The surface covered here is a helical patch, with neighbouring strands and loops, on a CDI immunity protein domain-containing protein from Helicobacter. The binder is a nanobody, numbered sequentially rather than by an antibody scheme.

Target: MWYDKEYNEDNKGNMRWEFEIWNFGYSDAFDYCKDIWLAFGYNIIVGEHIDYVETLVWFFSIDDLPCMWCFNDYPPYQYVTLCTRETEENLKRLEEYVKVIVDELNKCVKNNEIEPLM

Starting nanobody: EVQLVESGGGVVQPGGSLRLSCAASGFTFSYRLLYWYRQAAGIERELIASIFNDDNINYVKSVKGRFTISRDNSENTMYLQMNSLRAEDTGLYYCAKLLDAGDVFVTAGDPDSYYWGQGTLVTVSS

Co-folded model of the target and the binder:
Amino acid sequence: MWYDKEYNEDNKGNMRWEFEIWNFGYSDAFDYCKDIWLAFGYNIIVGEHIDYVETLVWFFSIDDLPCMWCFNDYPPYQYVTLCTRETEENLKRLEEYVKVIVDELNKCVKNNEIEPLM
Amino acid sequence: EVQLVESGGGVVQPGGSLRLSCAASGFTFSYRLLYWYRQAAGIERELIASIFNDDNINYVKSVKGRFTISRDNSENTMYLQMNSLRAEDTGLYYCAKLLDAGDVFVTAGDPDSYYWGQGTLVTVSS
Repeated sequence: MWYDKEYNEDNKGNMRWEFEIWNFGYSDAFDYCKDIWLAFGYNIIVGEHIDYVETLVWFFSIDDLPCMWCFNDYPPYQYVTLCTRETEENLKRLEEYVKVIVDELNKCVKNNEIEPLM
Repeated sequence: EVQLVESGGGVVQPGGSLRLSCAASGFTFSYRLLYWYRQAAGIERELIASIFNDDNINYVKSVKGRFTISRDNSENTMYLQMNSLRAEDTGLYYCAKLLDAGDVFVTAGDPDSYYWGQGTLVTVSS
């Protein structure tokens, strides 16, 4: 797995930074990442979710940073983005959290504990 | 259909040992964070240990050095080896898994945010 940092348009036409996580196309991917973050001592609170036709969205916070996890069903990939002001500090925090899960997921694949969707 | 089934509880003298097991089903067991909690009479459930993998294991201070958490992913089973048992270790021991993020709010540390087993009773008495 890898992540890309992209500046994308949301469904309302607003621009935002998204961390796209590739080669991990499971609809339950957020639950694996939630467990990784908890294991690394981050505080996770999961709030609302929204089930669109081709997209699942979970609102959550990680160490009080409001975020949104999105699973895109077709093509299958994940992304995570801020649900608060895009300050340099907030983007750096989110990118650090994304690096932790990508690195740990790659160890799991290497150990045959999970299989990536290719 | 997540199911967690604890076993291995019993009556033991102070200084004794017990090994608890948690048989898990209904989820992909590998690479999921799992917990042991205990509950003494009249007290809230207390986290005692967690395991993600061999490199990420945590204990509370009261059990560190006496208890060892482990897992066998091929058997979908988590273990708690309890040595040097004390009267204060008496209680109902639960394995737990955080709820998946589906239709519910999930807050780590909130008892309503976990799947629980039925518990296995450990009694440490002379």

Every structure and outcome below is computed, with nothing measured at the bench. Each variant is made from, and compared with, the best design so far, called the incumbent. Substitutions are always in the nanobody.

Q: Leu33 in CDR1 lies against target Asp35, Leu38 and Ala39, with a backbone hydrogen bond to Asp35. What does histidine in place of Leu33 do?

A: It is predicted to weaken binding, and no reliable pose emerges. A polar ring probably suits this largely nonpolar spot less well than leucine.

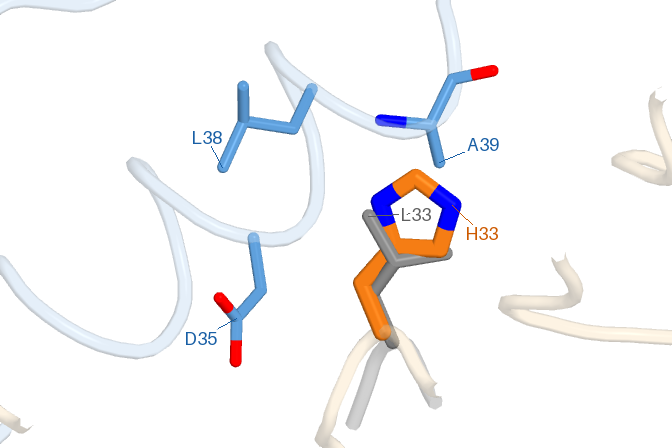
Histidine (orange) in place of Leu33 (gray), with target Asp35, Leu38 and Ala39 (blue). Each close-up shows one of several predicted models, with close polar atoms joined by dashes; the text goes by what most predictions agree on, which may be fewer bonds.

Q: Asp100 in CDR3 touches target Asp31, which shares its negative charge. What about glutamate in place of Asp100?

A: Predicted binding is about the same, so the incumbent stays. Glutamate loses the packing but remains near Asp31, presumably preserving the repulsion. Elsewhere, binder Arg32 gains a salt bridge to target Asp28 while other contacts lapse.

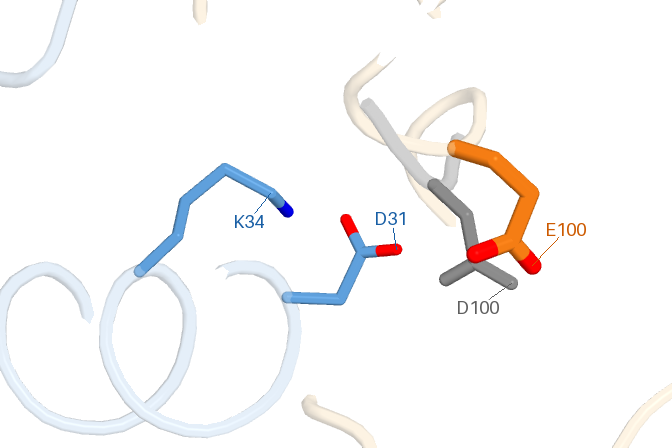
Glutamate in place of Asp100, with target Asp31 and Lys34.

Q: Arg32 in CDR1 forms a salt bridge with target Asp35, touches Asp31 and Tyr32, and sits near the positive Lys34. How does tryptophan in place of Arg32 fare, together with asparagine in place of Asp100, beside target Asp31?

A: The pair is predicted to weaken binding, leaving the pose uncertain. Losing the salt bridge is a plausible cause, but neither substitution is tested alone.

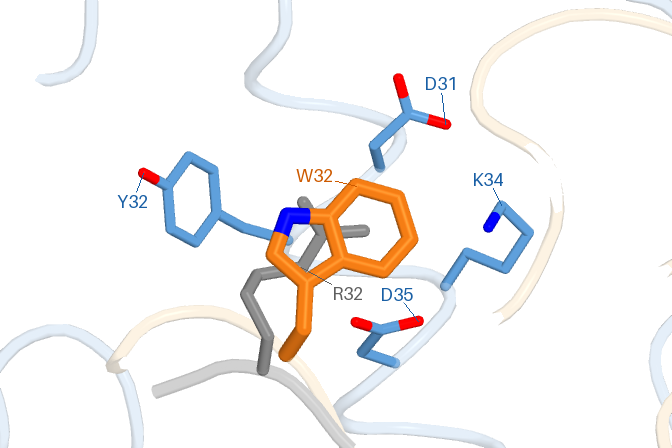
Tryptophan in place of Arg32, overlaid on the earlier pose, with target Asp31, Tyr32, Lys34 and Asp35.

Q: With target Lys34 and Asp35 both near that arginine, what follows from glutamate in place of Arg32?

A: Binding is predicted to weaken, and the nanobody cannot be placed with confidence. Repulsion from the target's aspartates likely outweighs any attraction to its lysine.

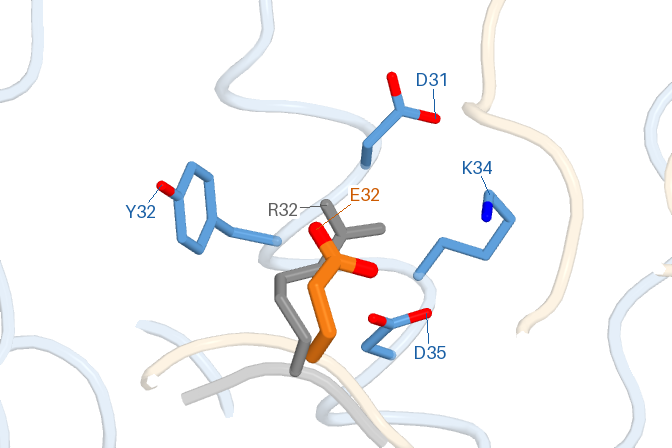
Glutamate in place of Arg32, overlaid on the earlier pose, with target Asp31, Tyr32, Lys34 and Asp35.

Q: Tyr31 in CDR1 rests on target Glu113 and Ile114, while Thr107 in CDR3 grazes target Ile44 and Ile45. What happens with arginine in place of Tyr31 and asparagine in place of Thr107?

A: This variant is predicted to strengthen binding and becomes the incumbent. Arg31 lies against target Tyr32 and Ile114, both it and binder Arg32 form salt bridges to target Asp28, and Asn107 settles against target Ile45. Binder Asn56 also gains a hydrogen bond to target Glu104. Better charge matching may contribute, though the credit belongs to the pair.

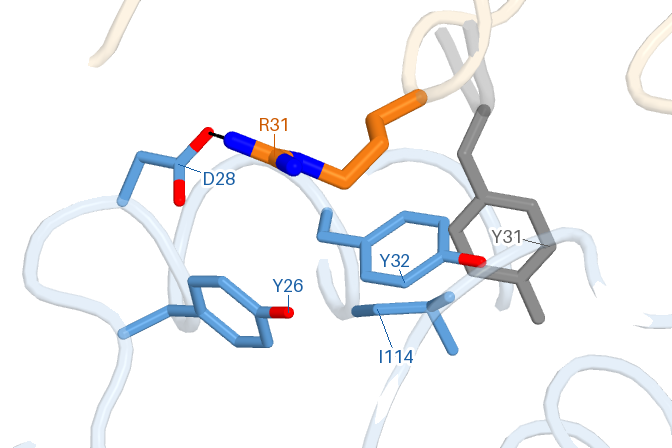
Arginine in place of Tyr31, with target Tyr26, Asp28, Tyr32 and Ile114.

Q: In CDR3, Ala101 nestles against target Phe30, Val46 and Trp58, with a backbone hydrogen bond to Asp31. The backbone of Gly102 bonds to target His49. What does serine in place of both Ala101 and Gly102 do?

A: Predicted binding hardly moves, and the pair is dropped. Ser101 adds hydrogen bonds to Asp31 and Trp58 but leaves Val46, while Ser102 loses the His49 bond. The new bonds may only repay the cost of burying a hydroxyl among aromatic rings.

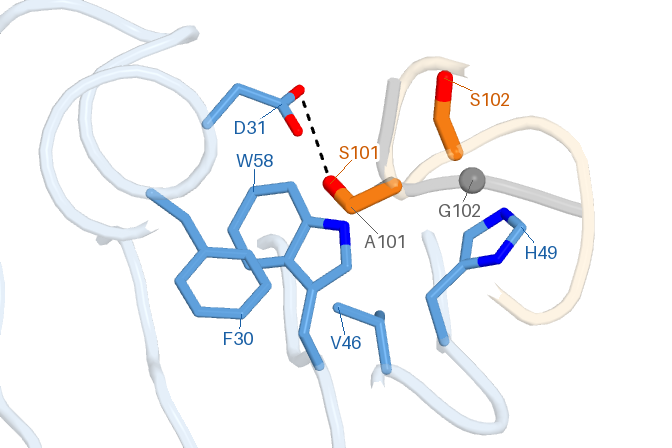
Serines in place of Ala101 and Gly102, with target Phe30, Asp31, Val46, His49 and Trp58.

Q: Arg31 pairs with target Asp28 and touches Tyr32 and Ile114. What comes of glycine in place of Arg31?

A: It is predicted to weaken binding. Glycine only skims the surface, and although neighbouring binder residues pick up contacts, these apparently cannot replace the salt bridge and side-chain packing.

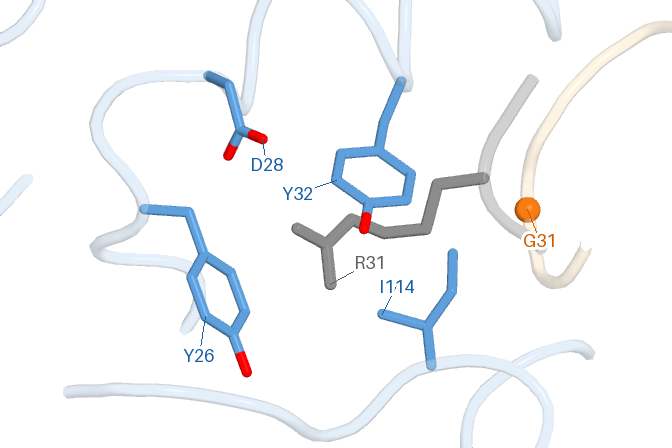
Glycine in place of Arg31, with target Tyr26, Asp28, Tyr32 and Ile114.

Q: Phe52 in CDR2 covers target Tyr32, Asp35, Ile36 and Ala39. How does glycine in place of Phe52 compare?

A: Binding is predicted to weaken greatly, with no dependable pose. Removing the ring probably leaves a gap over this helix, and glycine may also loosen the loop.

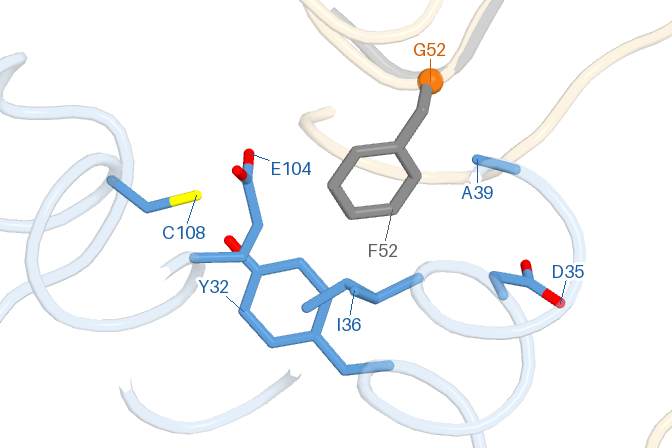
Glycine in place of Phe52, overlaid on the earlier pose, with target Tyr32, Asp35, Ile36 and Ala39.

Q: Asn58 in CDR2 hydrogen-bonds to the backbone of target Ala39, and Arg31 bridges to target Asp28. What about threonine in place of Arg31 with leucine in place of Asn58?

A: Together they are predicted to weaken binding. Thr31 keeps only target Tyr32, and Leu58 finds no lasting partner. Either lost polar interaction could be responsible.

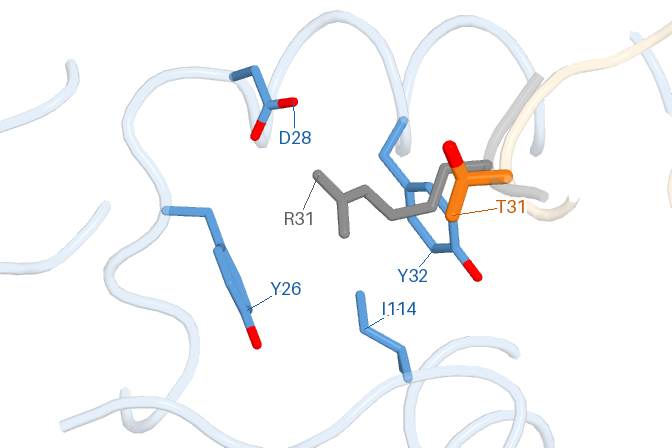
Threonine in place of Arg31, with target Tyr26, Asp28, Tyr32 and Ile114.

Q: In the incumbent, Arg32 forms a salt bridge with target Asp28. What does methionine in place of Arg32 do?

A: It is predicted to weaken binding sharply, and the pose becomes uncertain. Methionine is long and flexible but neutral, which suggests that this position depends on positive charge.

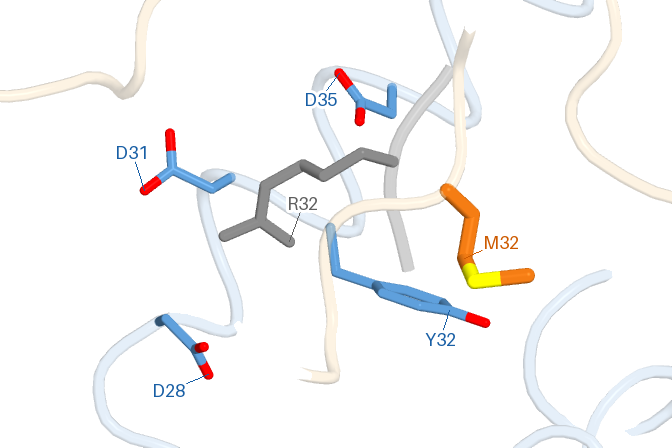
Methionine in place of Arg32, with target Asp28, Asp31, Tyr32 and Asp35.

Q: Leu33 still contacts target Asp35, Leu38 and Ala39. How does histidine in place of Leu33 fare now that the binder carries Arg31 and Asn107?

A: Binding is predicted to weaken greatly, again without a trustworthy pose. The apparent preference for a nonpolar side chain here holds in both backgrounds.

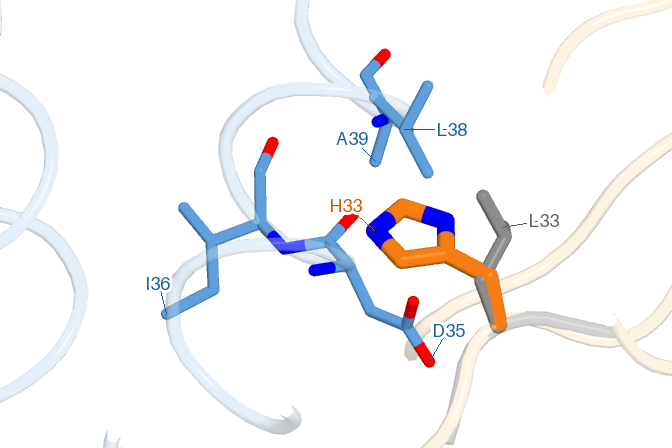
Histidine in place of Leu33, overlaid on the earlier pose, with target Asp35, Ile36, Leu38 and Ala39.

Q: Gly102 makes a backbone hydrogen bond to target His49. What happens with serine in place of Gly102 alone?

A: It is predicted to strengthen binding and is carried forward. Serine loses that bond and merely brushes target His49 and Trp58, so the contacts do not explain the gain. The result does suggest that Ser101 cancelled this benefit in the earlier pair.

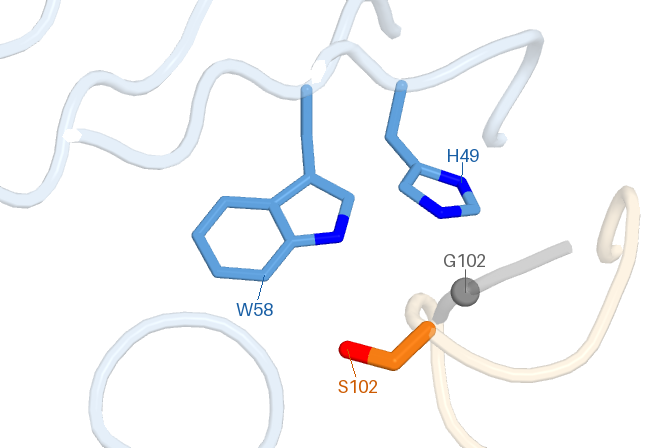
Serine in place of Gly102, with target His49 and Trp58.

Q: Leu98 in CDR3 only just reaches target Lys34 and Leu38. What follows from phenylalanine in place of Leu98?

A: The substitution is predicted to weaken binding. The ring presses against both residues and CDR2 gains contacts, while binder Arg31 loses target Ile114. Extra bulk may shift the fit, but the contacts give no clear explanation.

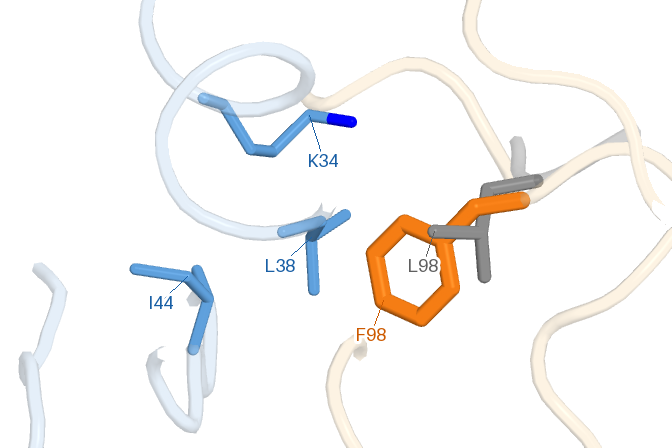
Phenylalanine in place of Leu98, with target Lys34, Leu38 and Ile44.

Q: And valine in place of Leu98, at the same glancing contact with target Lys34 and Leu38?

A: Predicted binding is essentially unchanged, so leucine stays. Valine rests on Leu38, and binder Leu99 gains a backbone hydrogen bond to Lys34. A smaller aliphatic side chain seems to be tolerated.

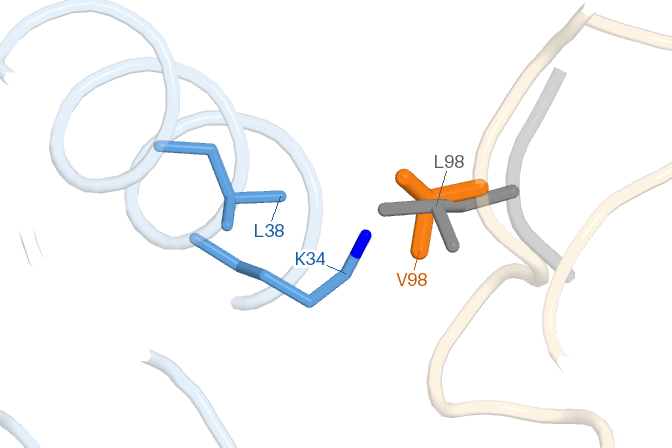
Valine in place of Leu98, with target Lys34 and Leu38.

Q: Asn56 in CDR2 hydrogen-bonds to target Glu104. What does valine in place of Asn56 do?

A: It is predicted to strengthen binding and is kept. Valine trades that bond for packing against target Ala39 and Phe40. Nearby, binder Asn53 meets target Glu113, and binder Asp55 hydrogen-bonds to target Asn111. Covering a nonpolar patch is probably worth more than a bond for which water can compete.

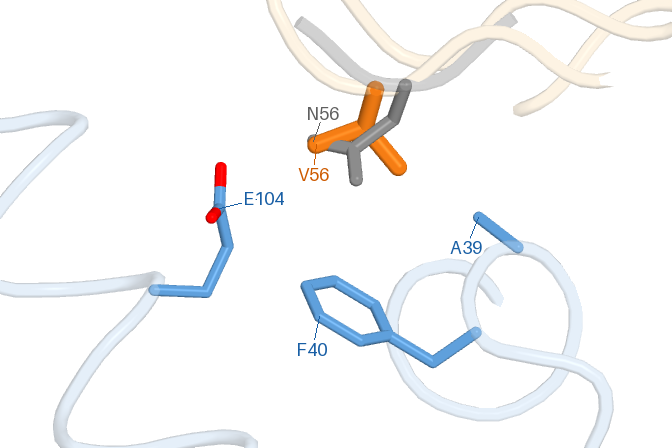
Valine in place of Asn56, with target Ala39, Phe40 and Glu104.

That variant is the best overall, differing from the start by Arg31, Val56, Ser102 and Asn107. It is predicted to bind far better than the starting nanobody, with moderate confidence in the modelled interface.

Final nanobody: EVQLVESGGGVVQPGGSLRLSCAASGFTFSRRLLYWYRQAAGIERELIASIFNDDVINYVKSVKGRFTISRDNSENTMYLQMNSLRAEDTGLYYCAKLLDASDVFVNAGDPDSYYWGQGTLVTVSS

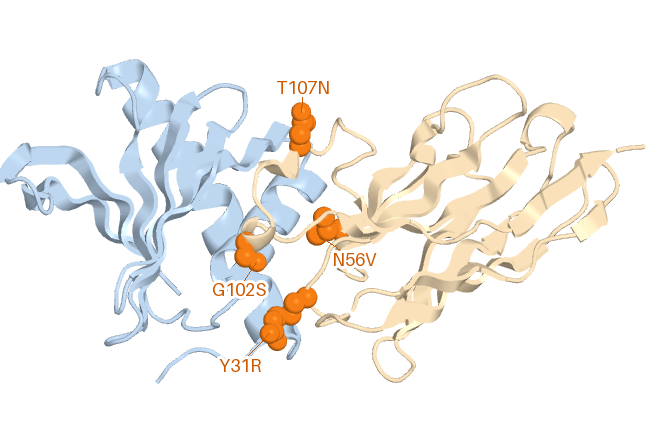
The final complex, with the target pale blue, the binder pale orange and the side chains that differ from the start as orange spheres.

For this target, the predictions favor arginines at binder positions 31 and 32, facing target Asp28, and hydrophobic cover of the adjacent helix by binder Leu33, Phe52 and Val56. In CDR3 they favor alanine at 101 against target Phe30 and Trp58, serine at 102, and leucine or valine at 98. Binder Phe105, Val106 and Asn107 follow the target strand from Ile45 to Gly47, though their individual contributions are untested. The changes to avoid are removing or reversing the positive charges in CDR1, stripping the ring from position 52, putting histidine at 33, and enlarging position 98 to phenylalanine.